Biochemist: The starting design is a 63-residue minibinder against a DUF779 domain-containing protein from Actinomycetes.

Target: MSHLVAVTPAAAELIRSLRGQHGPLMFHQSGGCCDGSAPMCYPAGEFRTGSSDIRLAALMVDGVPEPVEFWISRAQWDRWQHTTLTIDVVPGRGSGFSLEAPEGLRFLLRSTLARRTNDLPDEPRQP

Starting design: NNQRNYLVFGKQKGRKSDNPLSVVWVVKAKSEKEAVRRTSREFKEYLRKQGITEGYEIEVTEL

Predicted complex (target, then binder):
């Protein structure tokens, strides 16, 4: 089942800013139990991915010349593969070595079990 | 001022359980058609570089 990883405009703006400051970026999600988990943002290559990690998304952000890869641990994927994920950003400094923390911001994953079809924007197509 | 934010993403058709990869763009464009046009070459190039073959299609939504 294909899995959408969306990015809010606010998160995209922060990604652009961090890319300008730190060079190529990556995300990794290894912990958290539910909606509101915080992915870690690292310089690309700083987190070594292994057989227990899944490359879940390649994020192509306007103004960022290379893909920003989003990796998730297999354990988290096993739990959350039935959800839609959205990378957002909120005020509040996260812990650890995530690149956005000095900005007073924190990346945040929002997750839902499924998008409601009636809540999706209508596409310009026939019914 | 006349541009809007779009999310353009590639979904794998007939998904295999071992490859959940999503390829996602956030772009500013005047329309959905422009957003797709600007990103489709990069999308195909990325898939080719990753050794990913057929089975992806593009979807777009306004943010």
């Amino acid at each position: 089942m294909s899995h959408l990883v969306a990015v809010t405009p606010a998160a995209a703006e922060l990604i652009r800013s961090l890319r300008g400051q730190h060079g190529p970026l990556m995300f990794h999600q290894s912990g958290g139990c539910c909606d509101g988990s915080a992915p870690m943002c690292y310089p690309a290559g700083e987190f070594r991915t292994g057989s227990s990690d899944i490359r879940l998304a390649a994020l192509m952000v306007d103004g960022v010349p290379e893909p920003v890869e989003f990796w998730i641990s297999r354990a988290q994927w096993d739990r959350w593969q039935h959800t839609t994920l959205t990378i957002d950003v909120v005020p509040g400094r996260g812990s650890g070595f995530s690149l956005e923390a000095p900005e007073g911001l924190r990346f945040l994953l929002r997750s839902t079990l499924a998008r409601r079809t009636n809540d999706l924007p209508d596409e310009p197509r026939q019914p | 001022n006349n541009q809007r934010n779009y999310l353009v993403f590639g979904k794998q058709k007939g998904r295999k359980s071992d490859n959940p990869l999503s390829v996602v763009w956030v772009v500013k464009a005047k329309s959905e058609k422009e957003a797709v046009r600007r990103t489709s070459r990069e999308f195909k190039e990325y898939l080719r570089k990753q050794g990913i073959t057929e089975g992806y299609e593009i979807e777009v939504t306004e943010l």

How does it sit on the target?

Structural biologist: The model cannot place it with any confidence. Every structure and binding effect we discuss is computed rather than measured.

Biochemist: What does F43I, in the binder's helix, do?

Structural biologist: Predicted affinity increases greatly, and this variant becomes the current lead. The binder now has a defined position on the target, yet its Ile43 makes no consistent contact there. Perhaps the smaller, branched side chain suits the binder's own fold better than phenylalanine, but the contacts don't explain the gain.

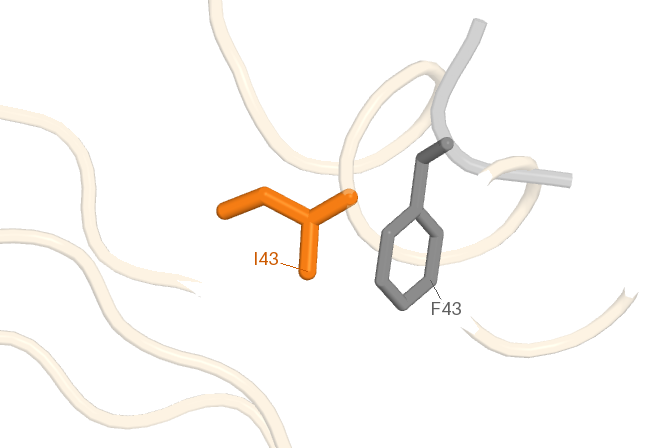
F43I, with the old side chain gray and the new one orange; target residues, blue in close-ups, are too distant to appear here. Throughout, dashed lines are the polar contacts of just the one model drawn; the text goes by what most predictions agree on, which may be fewer bonds.

Biochemist: And V24F, in the second strand?

Structural biologist: That variant is far less likely to bind, by the model. The binder's Val24 rests against target Val5 and Leu59, while its backbone hydrogen-bonds to those of target Ala58 and Met60. With phenylalanine, the binder has no reliable placement. Paired strands must lie close together, and the ring probably needs more room than this pairing allows.

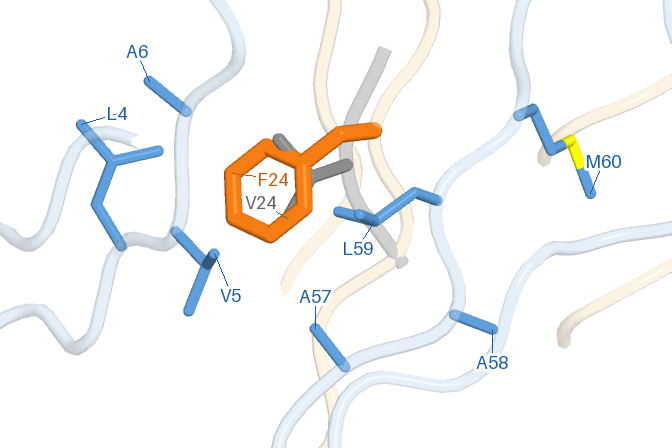
V24F beside target Val5, Ala58, Leu59 and Met60.

Biochemist: What about reversing a charge in the helix with E42K?

Structural biologist: Predicted affinity is essentially unchanged, so the current lead keeps Glu42. Either side chain only grazes target Met60, which is uncharged and presumably indifferent to the reversal. Binder Lys11 gains a contact with target Ser2, to no evident benefit.

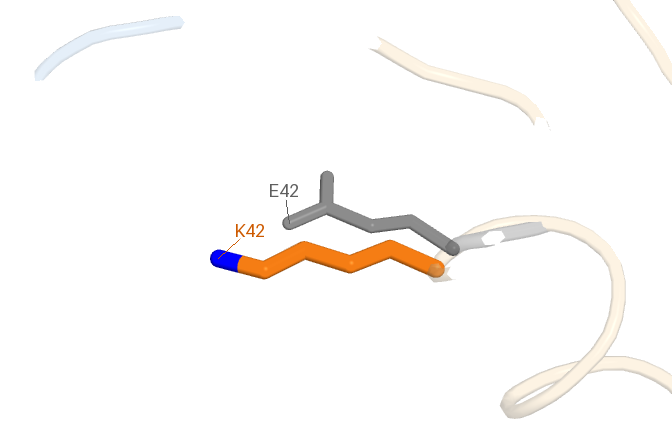
E42K, with no target residue near enough to draw.

Biochemist: How does K33I, also in the helix, fare?

Structural biologist: It is about as likely to bind, by the model, and is not carried forward. Neither lysine nor isoleucine holds a contact with the target, so the added hydrophobic surface apparently finds no partner.

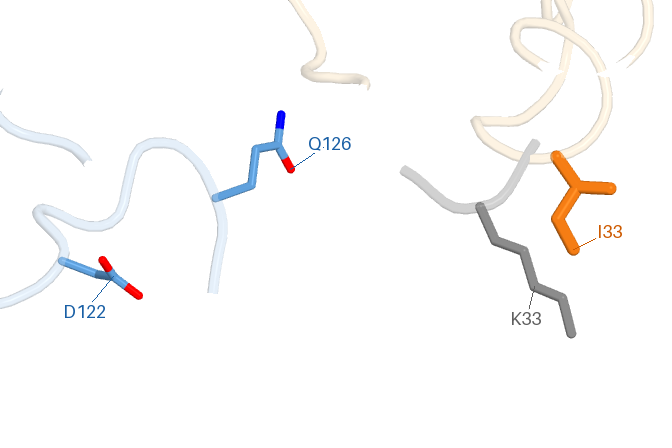
K33I with target Asp122 and Gln126.

Biochemist: What happens with F9S, in the first strand?

Structural biologist: This substitution is expected to enhance affinity greatly, and it joins F43I in the current lead. Binder Phe9 lies against target Ser2 and Leu4, whereas Ser9 hydrogen-bonds to target His3. Binder Thr61 also gains a hydrogen bond to His3, binder Leu7 settles against that histidine, and binder Val26 meets target Pro9. My reading is that a small hydroxyl in place of a bulky ring lets the target's N-terminal stretch fit more closely.

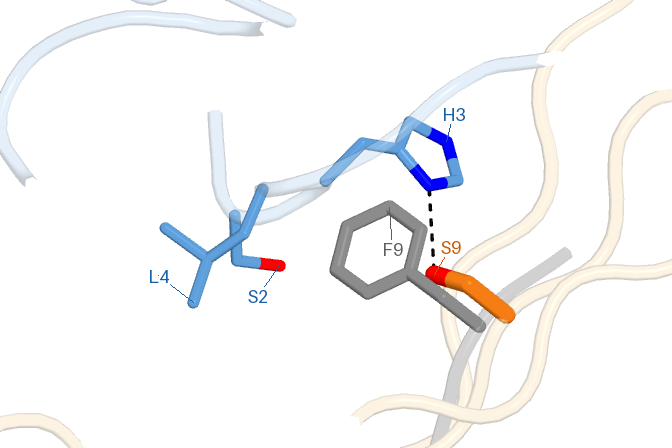
F9S beside target Ser2, His3 and Leu4.

Biochemist: And exchanging one aromatic for another in the helix, Y46W?

Structural biologist: Predicted affinity decreases sharply, so Tyr46 stays in the binder. The tyrosine lies across target Ala58, Met60 and Pro67, but with tryptophan the model no longer settles on a binding arrangement. That nonpolar patch seems to suit tyrosine's particular shape, and the broader indole may not fit.

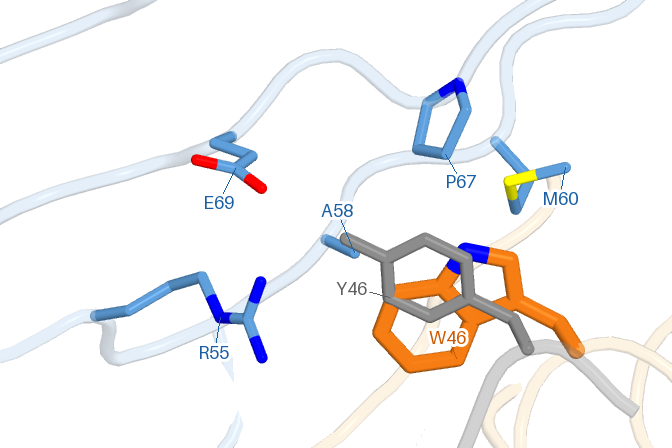
Y46W with target Arg55, Ala58, Met60 and Pro67.

Biochemist: What does the model make of V26K, in the second strand?

Structural biologist: It finds the variant much less likely to bind, and valine is retained. Binder Val26 nestles against target Val7 and Pro9; with lysine, the placement of the whole binder becomes uncertain. A long, charged side chain is probably a poor match for this hydrophobic spot, since burying a charge means stripping away its water.

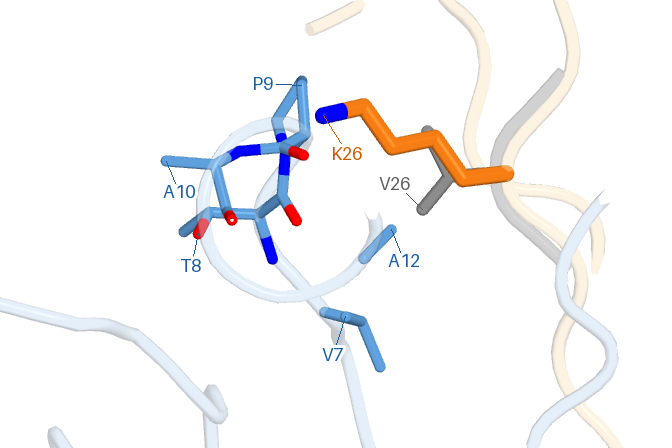
V26K, overlaid on the earlier design's pose, near target Val7, Thr8 and Pro9.

Biochemist: And V23I, on the same strand?

Structural biologist: It is expected to reduce affinity greatly and is dropped. Valine and isoleucine both sit against target Met60, so the contacts don't account for it. The extra carbon might crowd the paired strands, but that is a guess.

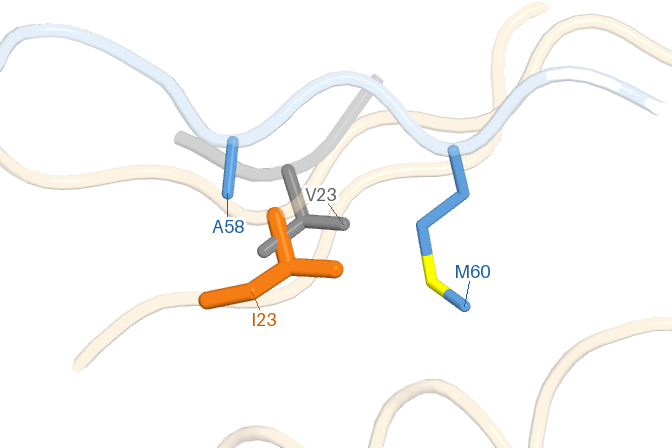
V23I beside target Ala58 and Met60.

Biochemist: How about K11W, in the first strand?

Structural biologist: Predicted affinity increases, and the current lead takes on Trp11 alongside Ser9 and Ile43. The lysine only brushes target Ser2, and the tryptophan is just as lightly engaged with target Ser2 and Asp119. More changes elsewhere: binder Arg15 meets target Leu4, binder Glu59 meets target His3, and binder Tyr46 hydrogen-bonds to target Arg55. The benefit may therefore be indirect, with the ring helping other residues into place.

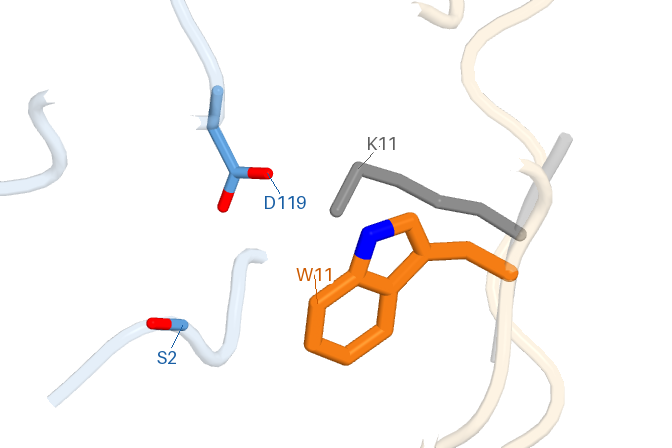
K11W with target Ser2 and Asp119.

Biochemist: What of L21Y, in the loop before the second strand?

Structural biologist: By the model, it is less likely to bind, so leucine remains. Both side chains lie against target Arg55 and Ala57, but with tyrosine the binder shifts. Its Trp11 meets target His3, its Ser17 hydrogen-bonds to target Gln81, and its Asp18 forms a backbone hydrogen bond with target Arg74. Meanwhile the bond from binder Tyr46 to target Arg55 disappears. The new contacts apparently don't compensate for the altered fit.

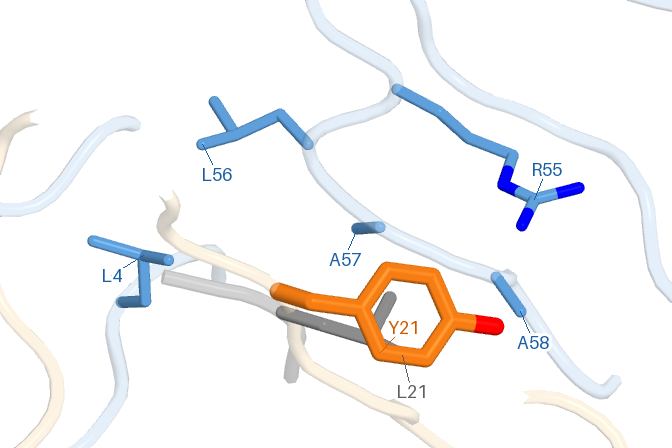
L21Y beside target Arg55, Leu56 and Ala57.

Biochemist: And its neighbor in the strand, S22F?

Structural biologist: A large decrease in affinity is predicted, and the current lead stands. Binder Ser22 pairs its backbone with those of target Leu56 and Ala58, whereas the phenylalanine variant cannot be placed reliably. As at binder position 24, I suspect the ring keeps the strands from coming together.

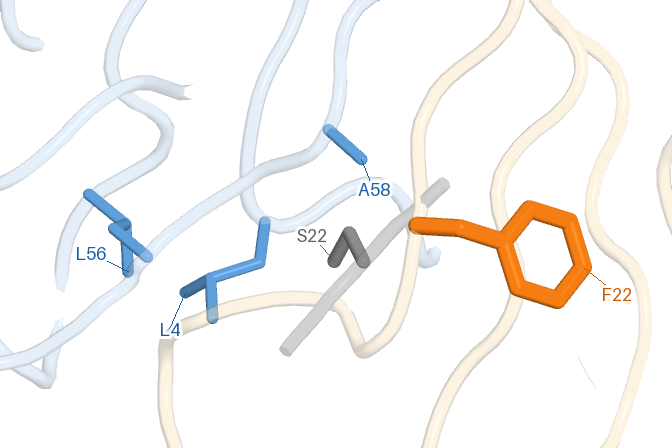
S22F, overlaid on the earlier design's pose, with target Leu4, Leu56 and Ala58.

Biochemist: What does Q12F do in the first strand?

Structural biologist: It is expected to reduce affinity, so glutamine stays. Neither residue has a lasting target contact. Binder Ser22 gains one with target Val5, but binder Arg15 and Leu21 lose theirs with target Leu4 and Arg55, respectively, and binder Ser17 loses its backbone hydrogen bond with target Trp77. That pattern suggests a disturbance of the loop that follows the substitution.

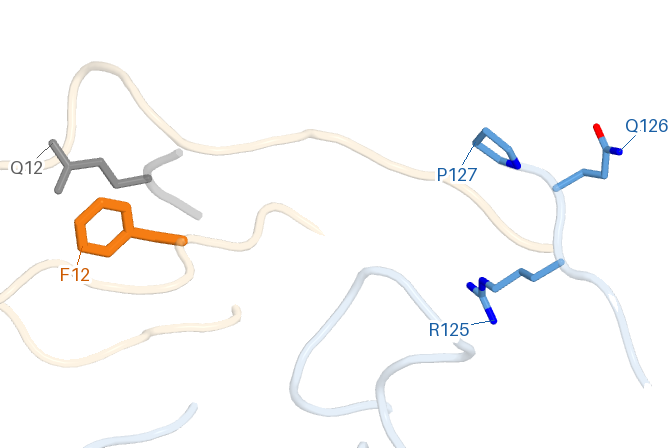
Q12F with target Arg125, Gln126 and Pro127.

Biochemist: Back in the helix, how does Y46L compare?

Structural biologist: The model makes it far less likely to bind than the current lead, which keeps its tyrosine. Leucine retains the contact with target Met60 but gives up Ala58, Pro67 and the hydrogen bond to Arg55. The binder shifts, and its Val23 comes away from target Met60. Taken with Y46W, this suggests that hydrophobicity alone is insufficient: the site seems to favor tyrosine's shape and reach, and perhaps its hydroxyl.

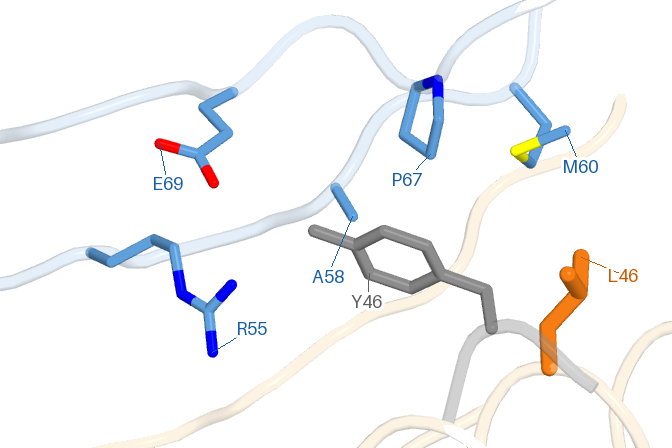
Y46L with target Arg55, Ala58, Met60 and Pro67.

Biochemist: And N19L, in the loop?

Structural biologist: Predicted affinity decreases steeply, and the substitution is left out. Neither asparagine nor leucine engages the target steadily, but binder Tyr46 loses its hydrogen bond to target Arg55, and binder Glu59 parts from target His3. Asparagine often supports turns and may shape this loop, though the contacts alone hardly explain so large an effect.

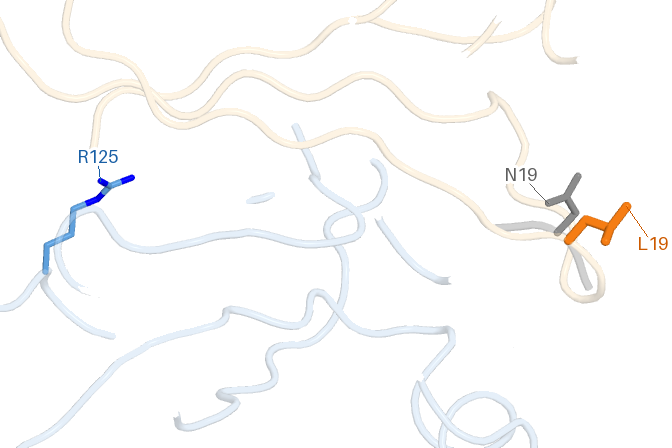
N19L with target Arg125.

Biochemist: What about D18E, next to it?

Structural biologist: Expected affinity holds about level, and aspartate stays. Binder Asp18 has no consistent partner, while the longer glutamate just reaches target Ile54 and Arg74. Binder Arg15 also picks up target Leu120. These contacts seem too peripheral to matter.

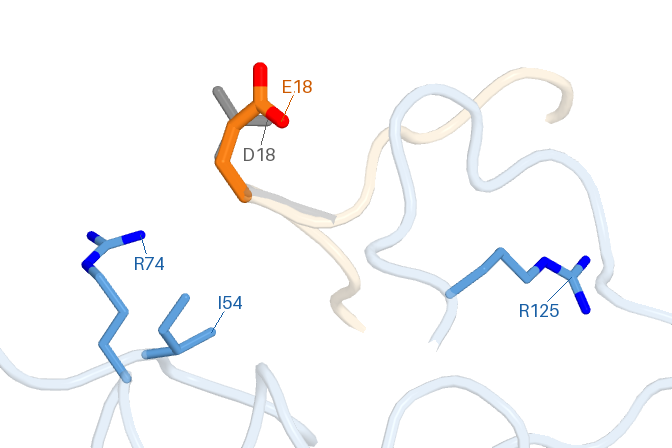
D18E with target Ile54, Arg74 and Arg125.

Biochemist: And K13R, in the same loop?

Structural biologist: No real change in affinity is predicted, so it isn't adopted. Both side chains are positive, and neither stays in touch with the target. Binder Arg15 again meets target Leu120, again without apparent benefit.

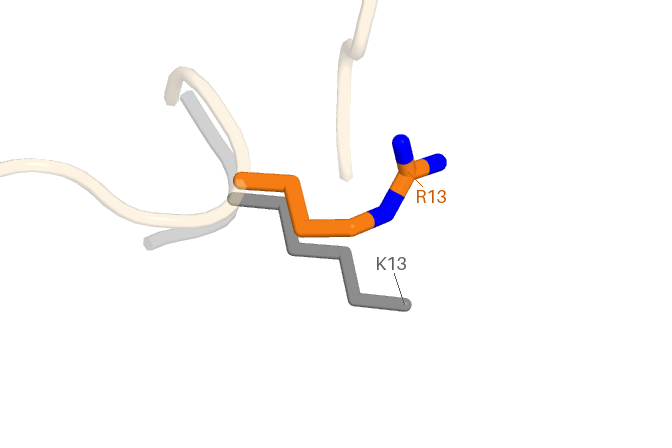
K13R, with no target residue close enough to show.

Biochemist: How does T61S, in the third strand, turn out?

Structural biologist: By the model, binding is about equally likely, and threonine remains. Both residues hydrogen-bond to target His3, which suggests that the shared hydroxyl is enough and threonine's methyl group adds little.

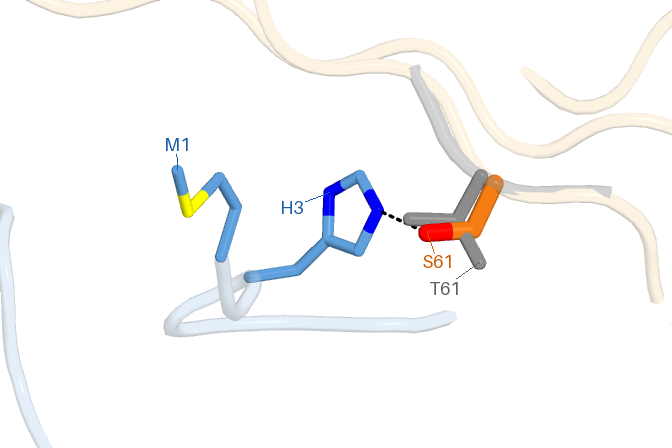
T61S beside target Met1 and His3.

Biochemist: Which design ranks highest overall?

Structural biologist: The variant carrying F43I, F9S and K11W. It is far more likely to bind than the starting design, by the model, and its interface is predicted with confidence.

Its sequence: NNQRNYLVSGWQKGRKSDNPLSVVWVVKAKSEKEAVRRTSREIKEYLRKQGITEGYEIEVTEL

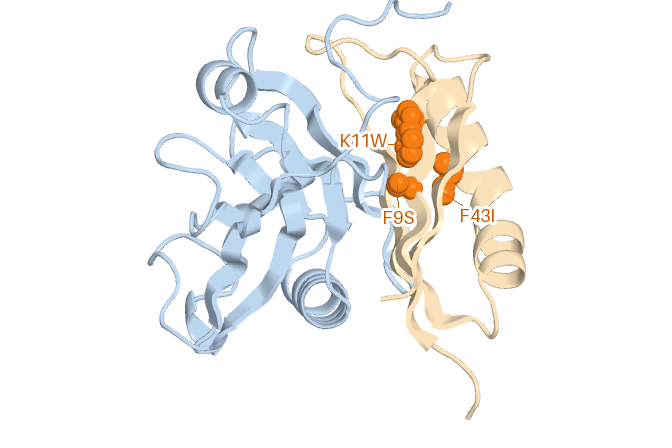
The whole final complex, with the target pale blue, the binder pale orange and the side chains that differ from the start as orange spheres.

Biochemist: So what does this target want from a binder?

Structural biologist: The predictions favor a strand that pairs its backbone with target Leu56, Ala58 and Met60, using compact residues such as binder Ser22 and Val24. Valine is also favored at binder positions 23 and 26, the first against target Met60 and the second against target Val7 and Pro9. Binder Trp25 adds contact with target Met60 and a hydrogen bond to Asp62, though no variant tests it. From the helix, the preference is for tyrosine at 46, covering target Ala58, Met60 and Pro67 while reaching Arg55.

Around target His3, the model favors small hydroxyl side chains: serine at binder position 9, and threonine or serine at 61. In the binder's loop, Pro20 and Leu21 supply nonpolar contact along target Ile54 to Ala57. Binder Ile43, Trp11, Gln12 and Asn19 are preferred over the alternatives tried despite little or no direct contact, so such positions cannot be assumed free to vary.

The predictions argue against added bulk at binder positions 21 to 24, lysine at 26, phenylalanine at 9, 12 or 43, leucine at 19, and tryptophan or leucine at 46.